Biochemist: The target is a bacterial DUF6922 domain-containing protein, and the binder is a nanobody numbered sequentially along its chain. Every structure and binding outcome discussed here is computed; none has been measured.
Target sequence: MQLSNTAFWDVDMAKMDEDQHADFIIARVFQYGLMSDIKAVIKHYDAQTINQALKNYRGLNRQTVNFAKVLGYL
Starting nanobody, our first baseline: QVQLVESGGGLVQPGGSLRLSCVASGFTSDDYVDNWFRQAPGKEREFVAGVSSYFDFDYYADSVKGRFTVSRDDAKNTVYLQMNSLKPEDTGVYYCKRANVFTLEELWGQGTQVTVSS

Computed backbone of the complex, before any changes:
């Protein structure tokens, strides 16, 4: 999975694990990522995994929640 | 007045195929996302697939990847779900949903029954 650094300004991306940090990666990309990052996350993760990550992540802004609802993840 | 109407459900043997249609009428723009959901008896409604011309992509639940294909025919205002290699666990009522990306207004169809049984 290839992601830009757009959503990850405050972390070392080389230390991110796609499985261990899935909730963080999904939430950050949906909130701050490029559309290309969003498409990459959607192709990489199961819809159930995305749904759970977005339900459990505290502090998603309103625009991100609305976007996820439109896509059918929330 | 806007409507979504599903069709194409039925009884099929395991390994078989069905093609569902969702005809949309009364819509005046292309700023929406279409989804397919399904609900088996006693279970919560679950996401199956999505497609959007506005975002220019399609996406699937892992349980159906490689077996199901979602598509659109804009000239007919129709969304399709091609279901191949059907399994008993695909049994349920299949619903189409359309959501507007700006207003967030959503509509649901009434559903079409799909039964996969030996």
């Amino acid at each position: 999975m290839q992601l830009s650094n757009t959503a990850f300004w405050d972390v070392d991306m080389a230390k991110m694990d796609e499985d261990q940090h899935a909730d963080f990666i999904i939430a950050r990309v949906f909130q701050y990522g490029l559309m290309s990052d969003i498409k990459a996350v959607i192709k990489h993760y199961d819809a159930q995994t995305i749904n759970q990550a977005l339900k459990n992540y505290r502090g998603l802004n309103r625009q991100t929640v609305n976007f996820a609802k439109v896509l059918g993840y929330l | 007045q806007v409507q979504l109407v599903e069709s194409g459900g039925g009884l099929v043997q395991p390994g078989g195929s069905l093609r569902l249609s969702c005809v949309a009428s009364g819509f005046t723009s292309d700023d929406y996302v279409d989804n397919w959901f399904r609900q088996a008896p006693g279970k919560e409604r679950e996401f199956v697939a999505g497609v959007s011309s506005y975002f220019d992509f399609d996406y699937y639940a892992d349980s159906v990847k490689g077996r199901f294909t979602v598509s659109r025919d804009d000239a007919k205002n129709t969304v399709y779900l091609q279901m191949n290699s059907l399994k008993p666990e695909d049994t349920g009522v299949y619903y189409c949903k359309r959501a507007n990306v700006f207003t967030l207004e959503e509509l649901w169809g009434q559903g079409t029954q799909v039964t996969v049984s030996s």

Biochemist: Take the F55P/D56A mutant, with both mutations in CDR2. What is the expected binding outcome relative to the baseline?

Structural biologist: Likely much impaired, by prediction, so the baseline stays. In the baseline, F55 sits against target residues M35, F67 and L71, and its backbone hydrogen-bonds to target K39. D56 only grazes K39. The mutant has no reliable modelled placement, so its new contacts can't be read. Proline offers less hydrophobic surface than phenylalanine and has no backbone NH, which may be part of the problem, but the two mutations aren't separated.

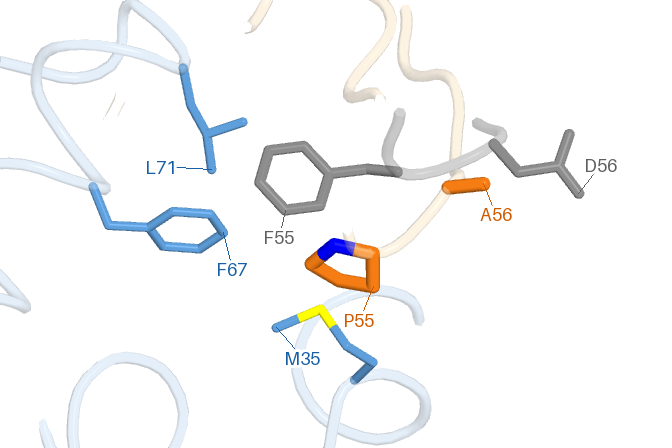
Close-up of F55P/D56A, with the old side chains in gray, the new ones in orange and target residues M35, F67 and L71 in blue. In every panel, a dashed line is a polar contact in that particular model; the discussion ignores those that don't recur across predictions.

Biochemist: Now N35G/F55N/F57P, one mutation in CDR1 and two in CDR2. Harmful or helpful?

Structural biologist: Harmful, apparently, and the predicted loss is large. The baseline is kept. The N35 side chain hydrogen-bonds to the backbone of target L71, F55 fills the same greasy site as before, and F57 lies against target K39, I42 and L71. The model finds no trustworthy pose for the mutant. Three contacting side chains change at once, two of them large aromatics, so the blame can't be divided.

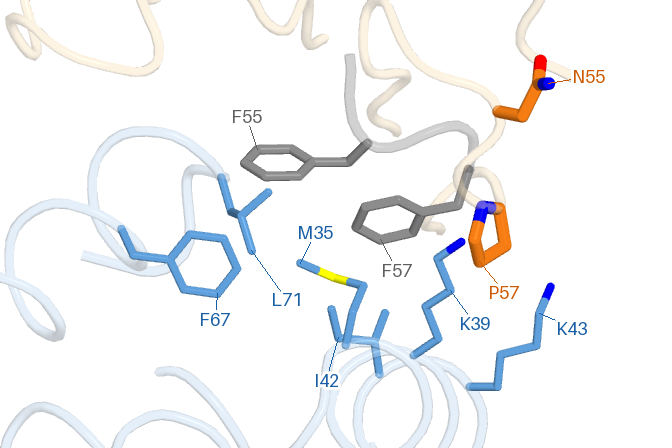
Close-up of F55N/F57P, laid onto the earlier design's pose, with target residues M35, K39, I42, K43, F67 and L71.

Biochemist: T103G changes one CDR3 residue. Where does this mutant land relative to the baseline?

Structural biologist: Above it, by prediction, and it becomes the new baseline. T103 makes no lasting contact with the target, and G103 does little more than graze target V70. That is too small a change to explain the gain. Glycine's extra flexibility might let the loop settle better, but that is only an inference.

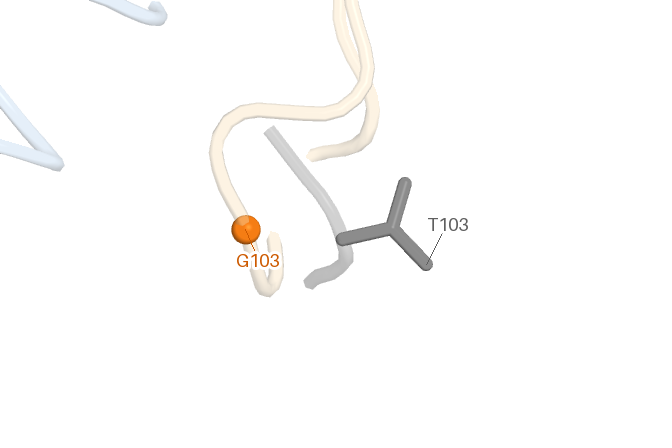
Close-up of T103G; no target residue is close enough to be drawn.

Biochemist: On that new baseline, consider D30S/F57L, in CDR1 and CDR2. Would one anticipate weaker binding than the baseline?

Structural biologist: No; better binding is predicted, and this mutant is carried forward. Residue 30 has no steady target contact as either aspartate or serine. At 57, phenylalanine touches target K39 and I42, while leucine keeps only K39. The contacts therefore shrink while the prediction improves, and they don't explain why. Nor can we say which mutation helps.

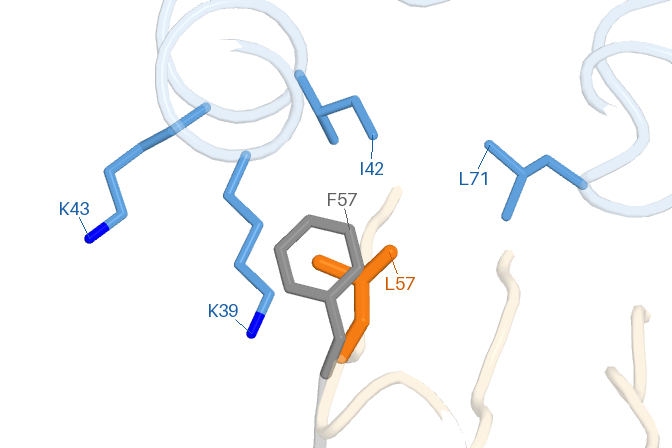
Close-up of F57L, with target residues K39, I42, K43 and L71.

Biochemist: V33A trims a CDR1 side chain. What is the expected outcome relative to the baseline?

Structural biologist: Likely far weaker binding, according to the model, so the baseline is unchanged. V33 rests against target V70 and L71, two hydrophobic residues. Alanine is also nonpolar but smaller, so it probably leaves that surface poorly covered. The mutant has no dependable pose, and since this is a single mutation, the predicted loss belongs to it alone.

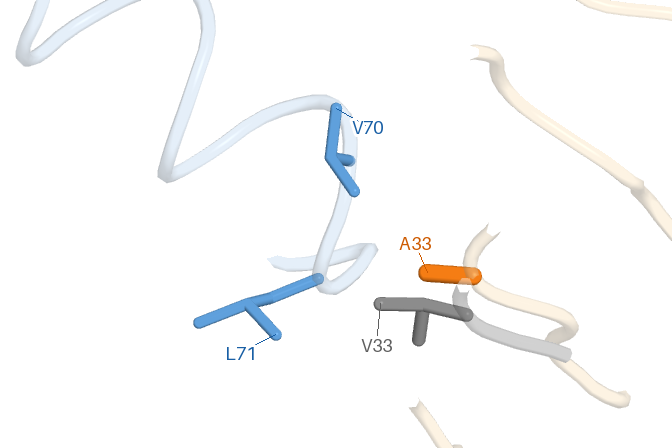
Close-up of V33A, with target residues V70 and L71.

Biochemist: G103T puts threonine back in CDR3. Harmful or helpful?

Structural biologist: Neither, apparently; predicted binding is about the same, and the baseline keeps G103. The mutation gives up only a glancing contact with target V70, and T103 again has no steady partner. So the benefit glycine seemed to bring earlier doesn't reappear as a loss here. With L57 and S30 now in place, position 103 looks tolerant.

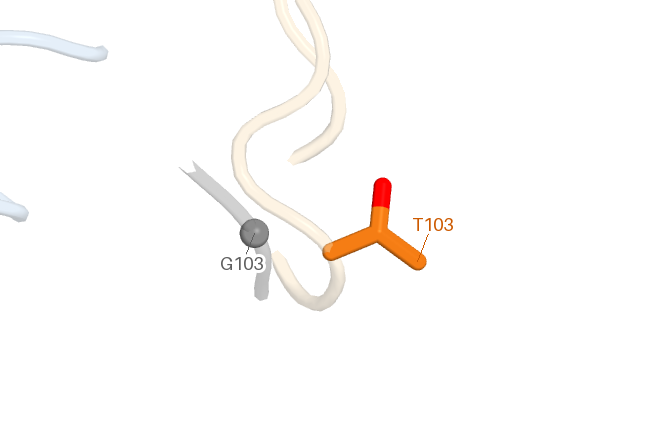
Close-up of G103T; no target residue is close enough to be drawn.

Biochemist: L57V/Y59L alters two CDR2 neighbors. Where does it land relative to the baseline?

Structural biologist: Well below it, by prediction, and it is not adopted. L57 lies along target K39. Y59 does more: it covers target I42, L71 and Y73, and its side chain hydrogen-bonds to the backbone of L71. Leucine at 59 has neither the aromatic ring nor the hydroxyl, a plausible cause. The pair alone can't show how much valine at 57 contributes, and the mutant's pose is unreliable.

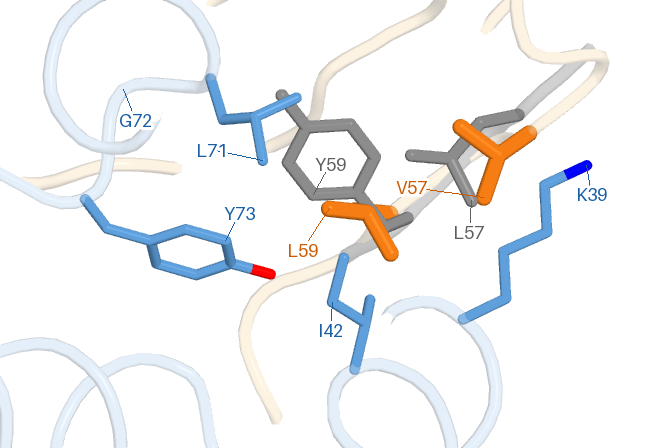
Close-up of L57V/Y59L, laid onto the earlier design's pose, with target residues K39, I42, L71, G72 and Y73.

Biochemist: Then Y59I by itself. Would one anticipate weaker binding than the baseline?

Structural biologist: Yes, much weaker binding is predicted, and the baseline stands. Here only Y59 changes, so its contacts with target I42, L71 and Y73, and its hydrogen bond to the L71 backbone, are what is at stake. Isoleucine is hydrophobic, yet that isn't enough to give a credible pose. This makes it likelier that Y59L hurt the previous mutant.

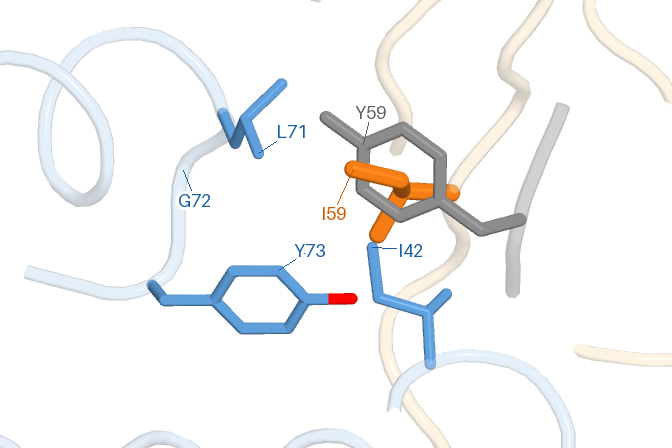
Close-up of Y59I, with target residues I42, L71, G72 and Y73.

Biochemist: N35M swaps a polar CDR1 side chain for a hydrophobic one. What is the expected outcome relative to the baseline?

Structural biologist: Likely much impaired, by prediction, so N35 remains. The asparagine side chain's hydrogen bond to the L71 backbone disappears. M35 of the binder does lie against target L71, but the framework residue F37 loses its contact with target G72. One new hydrophobic contact apparently doesn't repay those two losses.

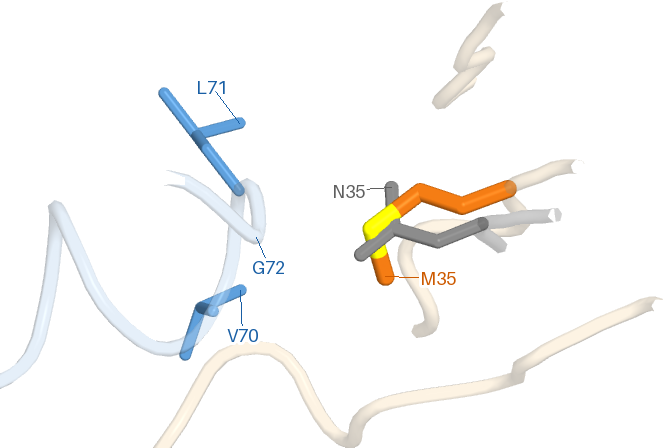
Close-up of N35M, with target residues V70, L71 and G72.

Biochemist: F55E places a negative charge in CDR2. Harmful or helpful?

Structural biologist: Harmful, apparently, with a large predicted drop; the baseline is unchanged. F55 nestles against target M35 and F67, and its backbone bonds to target K39. Glutamate is charged and has no aromatic ring, so it probably suits that hydrophobic site badly, even with a lysine nearby. No firm pose emerges for the mutant.

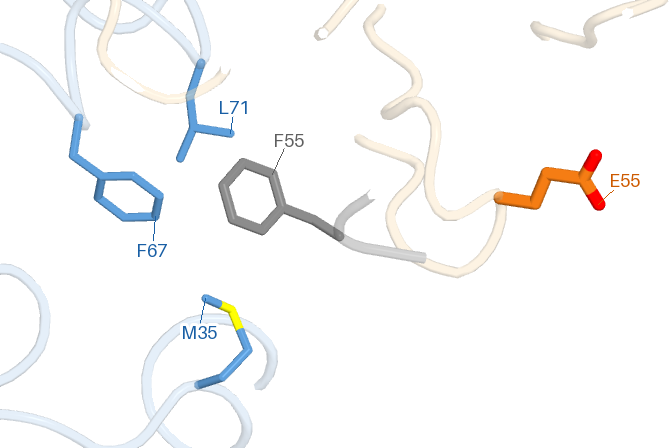
Close-up of F55E, laid onto the earlier design's pose, with target residues M35, F67 and L71.

Biochemist: F55Y/D56N/G103A spans CDR2 and CDR3. Where does it land relative to the baseline?

Structural biologist: Far below it, by prediction, and it is dropped. In the baseline, F55 touches target M35 and F67, the backbones of F55 and D56 both hydrogen-bond to target K39, and G103 just reaches target V70. Tyrosine keeps a ring but adds a polar hydroxyl, while asparagine removes a negative charge near K39. Either could matter. The mutant's pose is too uncertain to decide, and nothing isolates one mutation.

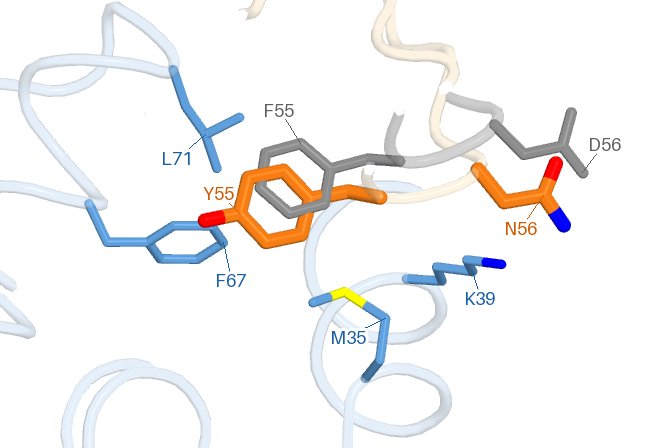
Close-up of F55Y/D56N, with target residues M35, K39, F67 and L71.

Biochemist: N35L returns to CDR1. Would one anticipate weaker binding than the baseline?

Structural biologist: No, comparable binding is predicted, and the baseline keeps N35. Leucine loses the side-chain hydrogen bond to the L71 backbone but gains contact with target L71 and G72. Elsewhere, K97 gives up its hydrogen bond to the backbone of target K69. The hydrophobic gain may offset the polar losses. Unlike the methionine mutant, this one shows no loss of the F37 contact, though that may not be the whole difference.

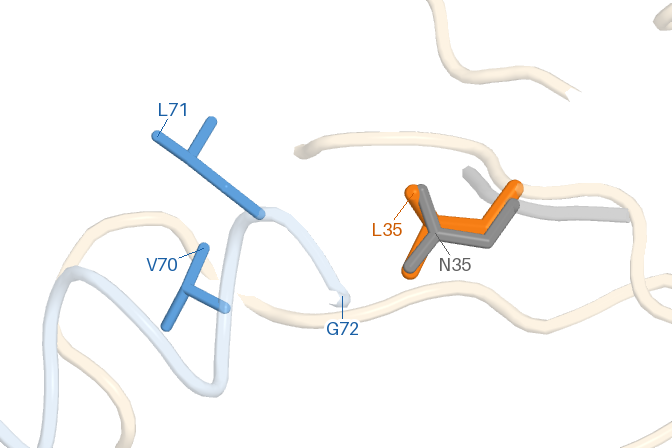
Close-up of N35L, with target residues V70, L71 and G72.

Biochemist: L57F/G103T/E105Y brings back two starting residues and adds a new one in CDR3. What is the expected outcome relative to the baseline?

Structural biologist: Likely far weaker binding, by prediction; the baseline holds. L57 contacts target K39, G103 only brushes target V70, and E105 has no steady contact. G103T was neutral alone, so suspicion shifts to L57F, E105Y or their combination. The contacts can't settle it, because the mutant's pose isn't dependable.

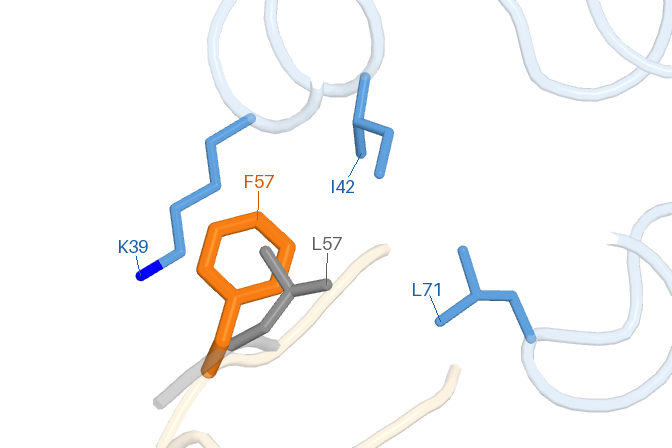
Close-up of L57F, laid onto the earlier design's pose, with target residues K39, I42 and L71.

Biochemist: D56Q changes one CDR2 residue. Harmful or helpful?

Structural biologist: Harmful, apparently. The predicted loss is clear, though not among the largest, and D56 stays in the baseline. The backbone hydrogen bond from residue 56 to target K39 survives, so that contact doesn't explain the drop. What does change is charge: glutamine is neutral, and losing a negative charge beside a positive lysine is a reasonable inference.

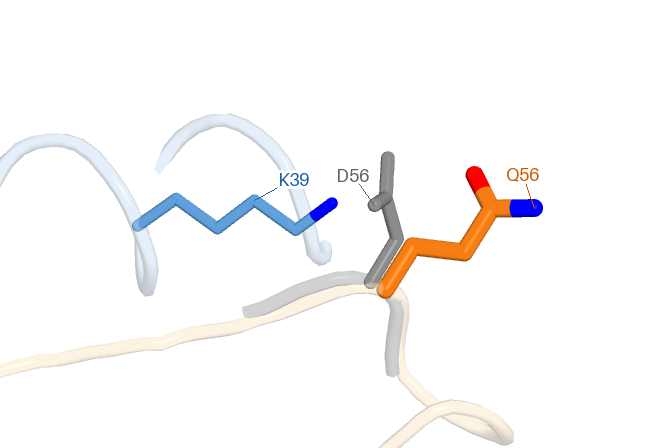
Close-up of D56Q, with target residue K39.

Biochemist: Y59R puts a positive charge in CDR2. Where does it land relative to the baseline?

Structural biologist: Far below it, by prediction, so Y59 is retained. The tyrosine's contacts with target I42, L71 and Y73, plus its hydrogen bond to the L71 backbone, are again at risk. Arginine is long and polar but not aromatic, and it probably covers this largely hydrophobic patch poorly. The mutant has no convincing pose.

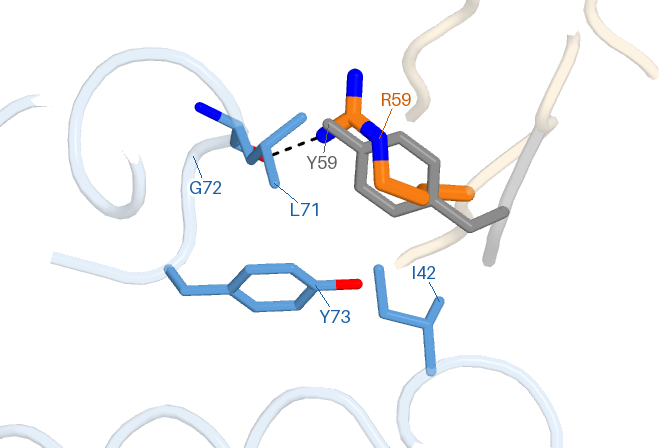
Close-up of Y59R, with target residues I42, L71, G72 and Y73.

Biochemist: S53V/F55W/L104G combines two CDR2 mutations with one in CDR3. Would one anticipate weaker binding than the baseline?

Structural biologist: Yes, much weaker binding is predicted, and the baseline stays. Yet W55 keeps target M35 and F67, adds V70 and L71, and retains the backbone bond to K39. L57 also gains target I42. On the other side, L104 loses its contact with target N66, while residue 53 touches nothing steadily before or after. The contacts don't account for so large a drop. Tryptophan's extra bulk is one suspect, but it isn't isolated.

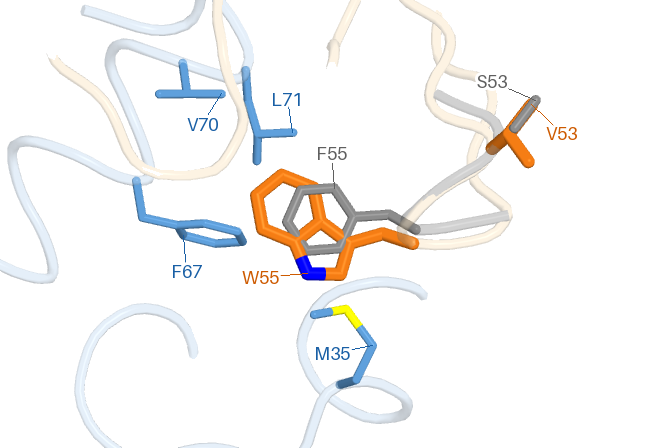
Close-up of S53V/F55W, with target residues M35, F67, V70 and L71.

Biochemist: Y59F/K97R/L104F covers CDR2 and CDR3. What is the expected outcome relative to the baseline?

Structural biologist: Likely comparable, by prediction, so the baseline isn't replaced. F59 keeps target I42, L71 and Y73 but loses the hydrogen bond to the L71 backbone. R97 still bonds to the backbone of K69 and adds that of V70. F104 loses target N66, and A99 loses V70. Gains and losses may balance. At 59, the aromatic ring seems to matter more than the hydroxyl, with the caution that three mutations came together.

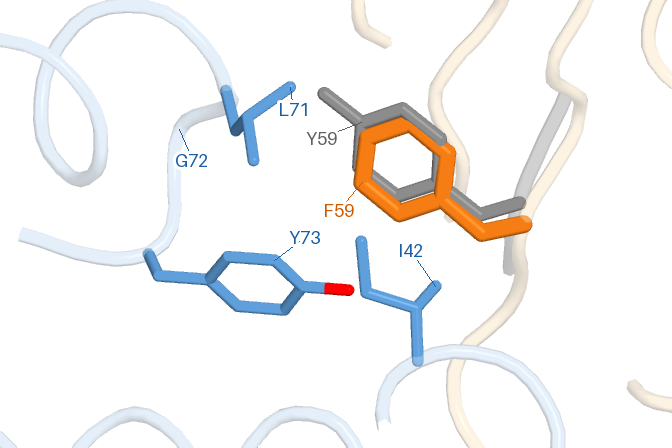
Close-up of Y59F, with target residues I42, L71, G72 and Y73.

Biochemist: N100H/G103T/L104G is entirely in CDR3. Harmful or helpful?

Structural biologist: Helpful, apparently, and this predicted improvement makes it the new baseline. H100 grazes target V70 just as N100 did. T103 loses its slight touch on V70, and G104 trades the contact with target N66 for a marginal one with V70. The contacts don't explain the gain. Since G103T was neutral alone, N100H, L104G or the two together are likelier sources.

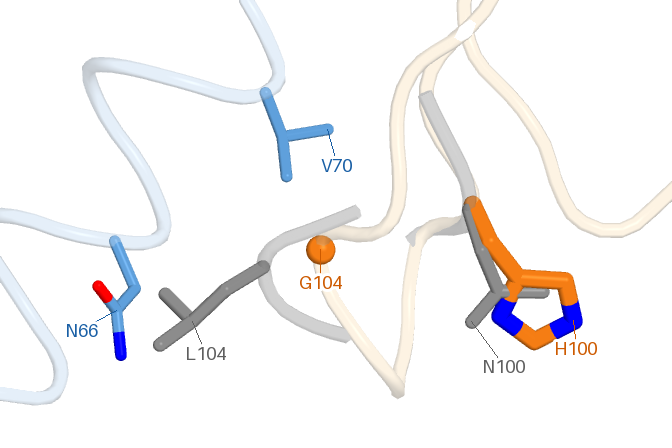
Close-up of N100H/L104G, with target residues N66 and V70.

Biochemist: On this baseline, F55E again. Where does it land?

Structural biologist: Far below it, by prediction, so the baseline is kept. F55 now touches target M35, F67 and L71, with its backbone still bonded to K39. The altered CDR3 doesn't rescue glutamate, and the pose is again unreliable. A charge in this hydrophobic site remains the likeliest problem.

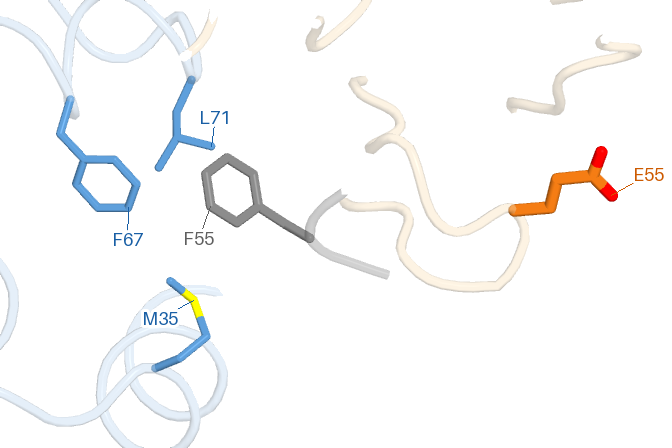
Close-up of F55E, laid onto the earlier design's pose, with target residues M35, F67 and L71.

Biochemist: So which design finishes as the best?

Structural biologist: The N100H/G103T/L104G mutant, which also carries D30S/F57L. T103 is back to its starting identity, so four positions differ from the start: 30, 57, 100 and 104. Its binding is predicted to be far better than the starting design's, with a confident modelled interface.
Final nanobody: QVQLVESGGGLVQPGGSLRLSCVASGFTSSDYVDNWFRQAPGKEREFVAGVSSYFDLDYYADSVKGRFTVSRDDAKNTVYLQMNSLKPEDTGVYYCKRAHVFTGEELWGQGTQVTVSS

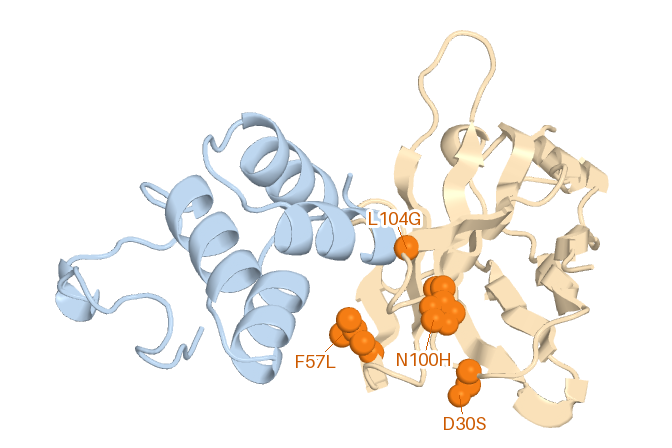
The whole final complex, with the target in pale blue, the binder in pale orange and the side chains that differ from the start as orange spheres.

Biochemist: What, then, does this target want from a binder?

Structural biologist: The predictions favor a hydrophobic, aromatic-rich surface against the target's M35, I42, F67, V70 and L71. Phenylalanine at 55 is the firmest preference: every mutant that replaces it falls far, although only glutamate is tested alone. Position 59 wants an aromatic ring. Isoleucine and arginine fail alone, while phenylalanine is tolerated in combination. Valine at 33 should keep its size, since alanine is too little.

Biochemist: And the polar positions?

Structural biologist: Aspartate at 56 is favored beside target K39, and even glutamine costs binding. At 35, asparagine or leucine is acceptable, but methionine is not. K97 reaches the backbone of K69, and arginine can do so too. Leucine at 57 appears in the improved designs, but its own effect is never isolated. Position 103 accepts threonine or glycine, and the value of H100 and G104 is known only from their combination. What to avoid is charge at 55, loss of the ring at 59 and trimming at 33.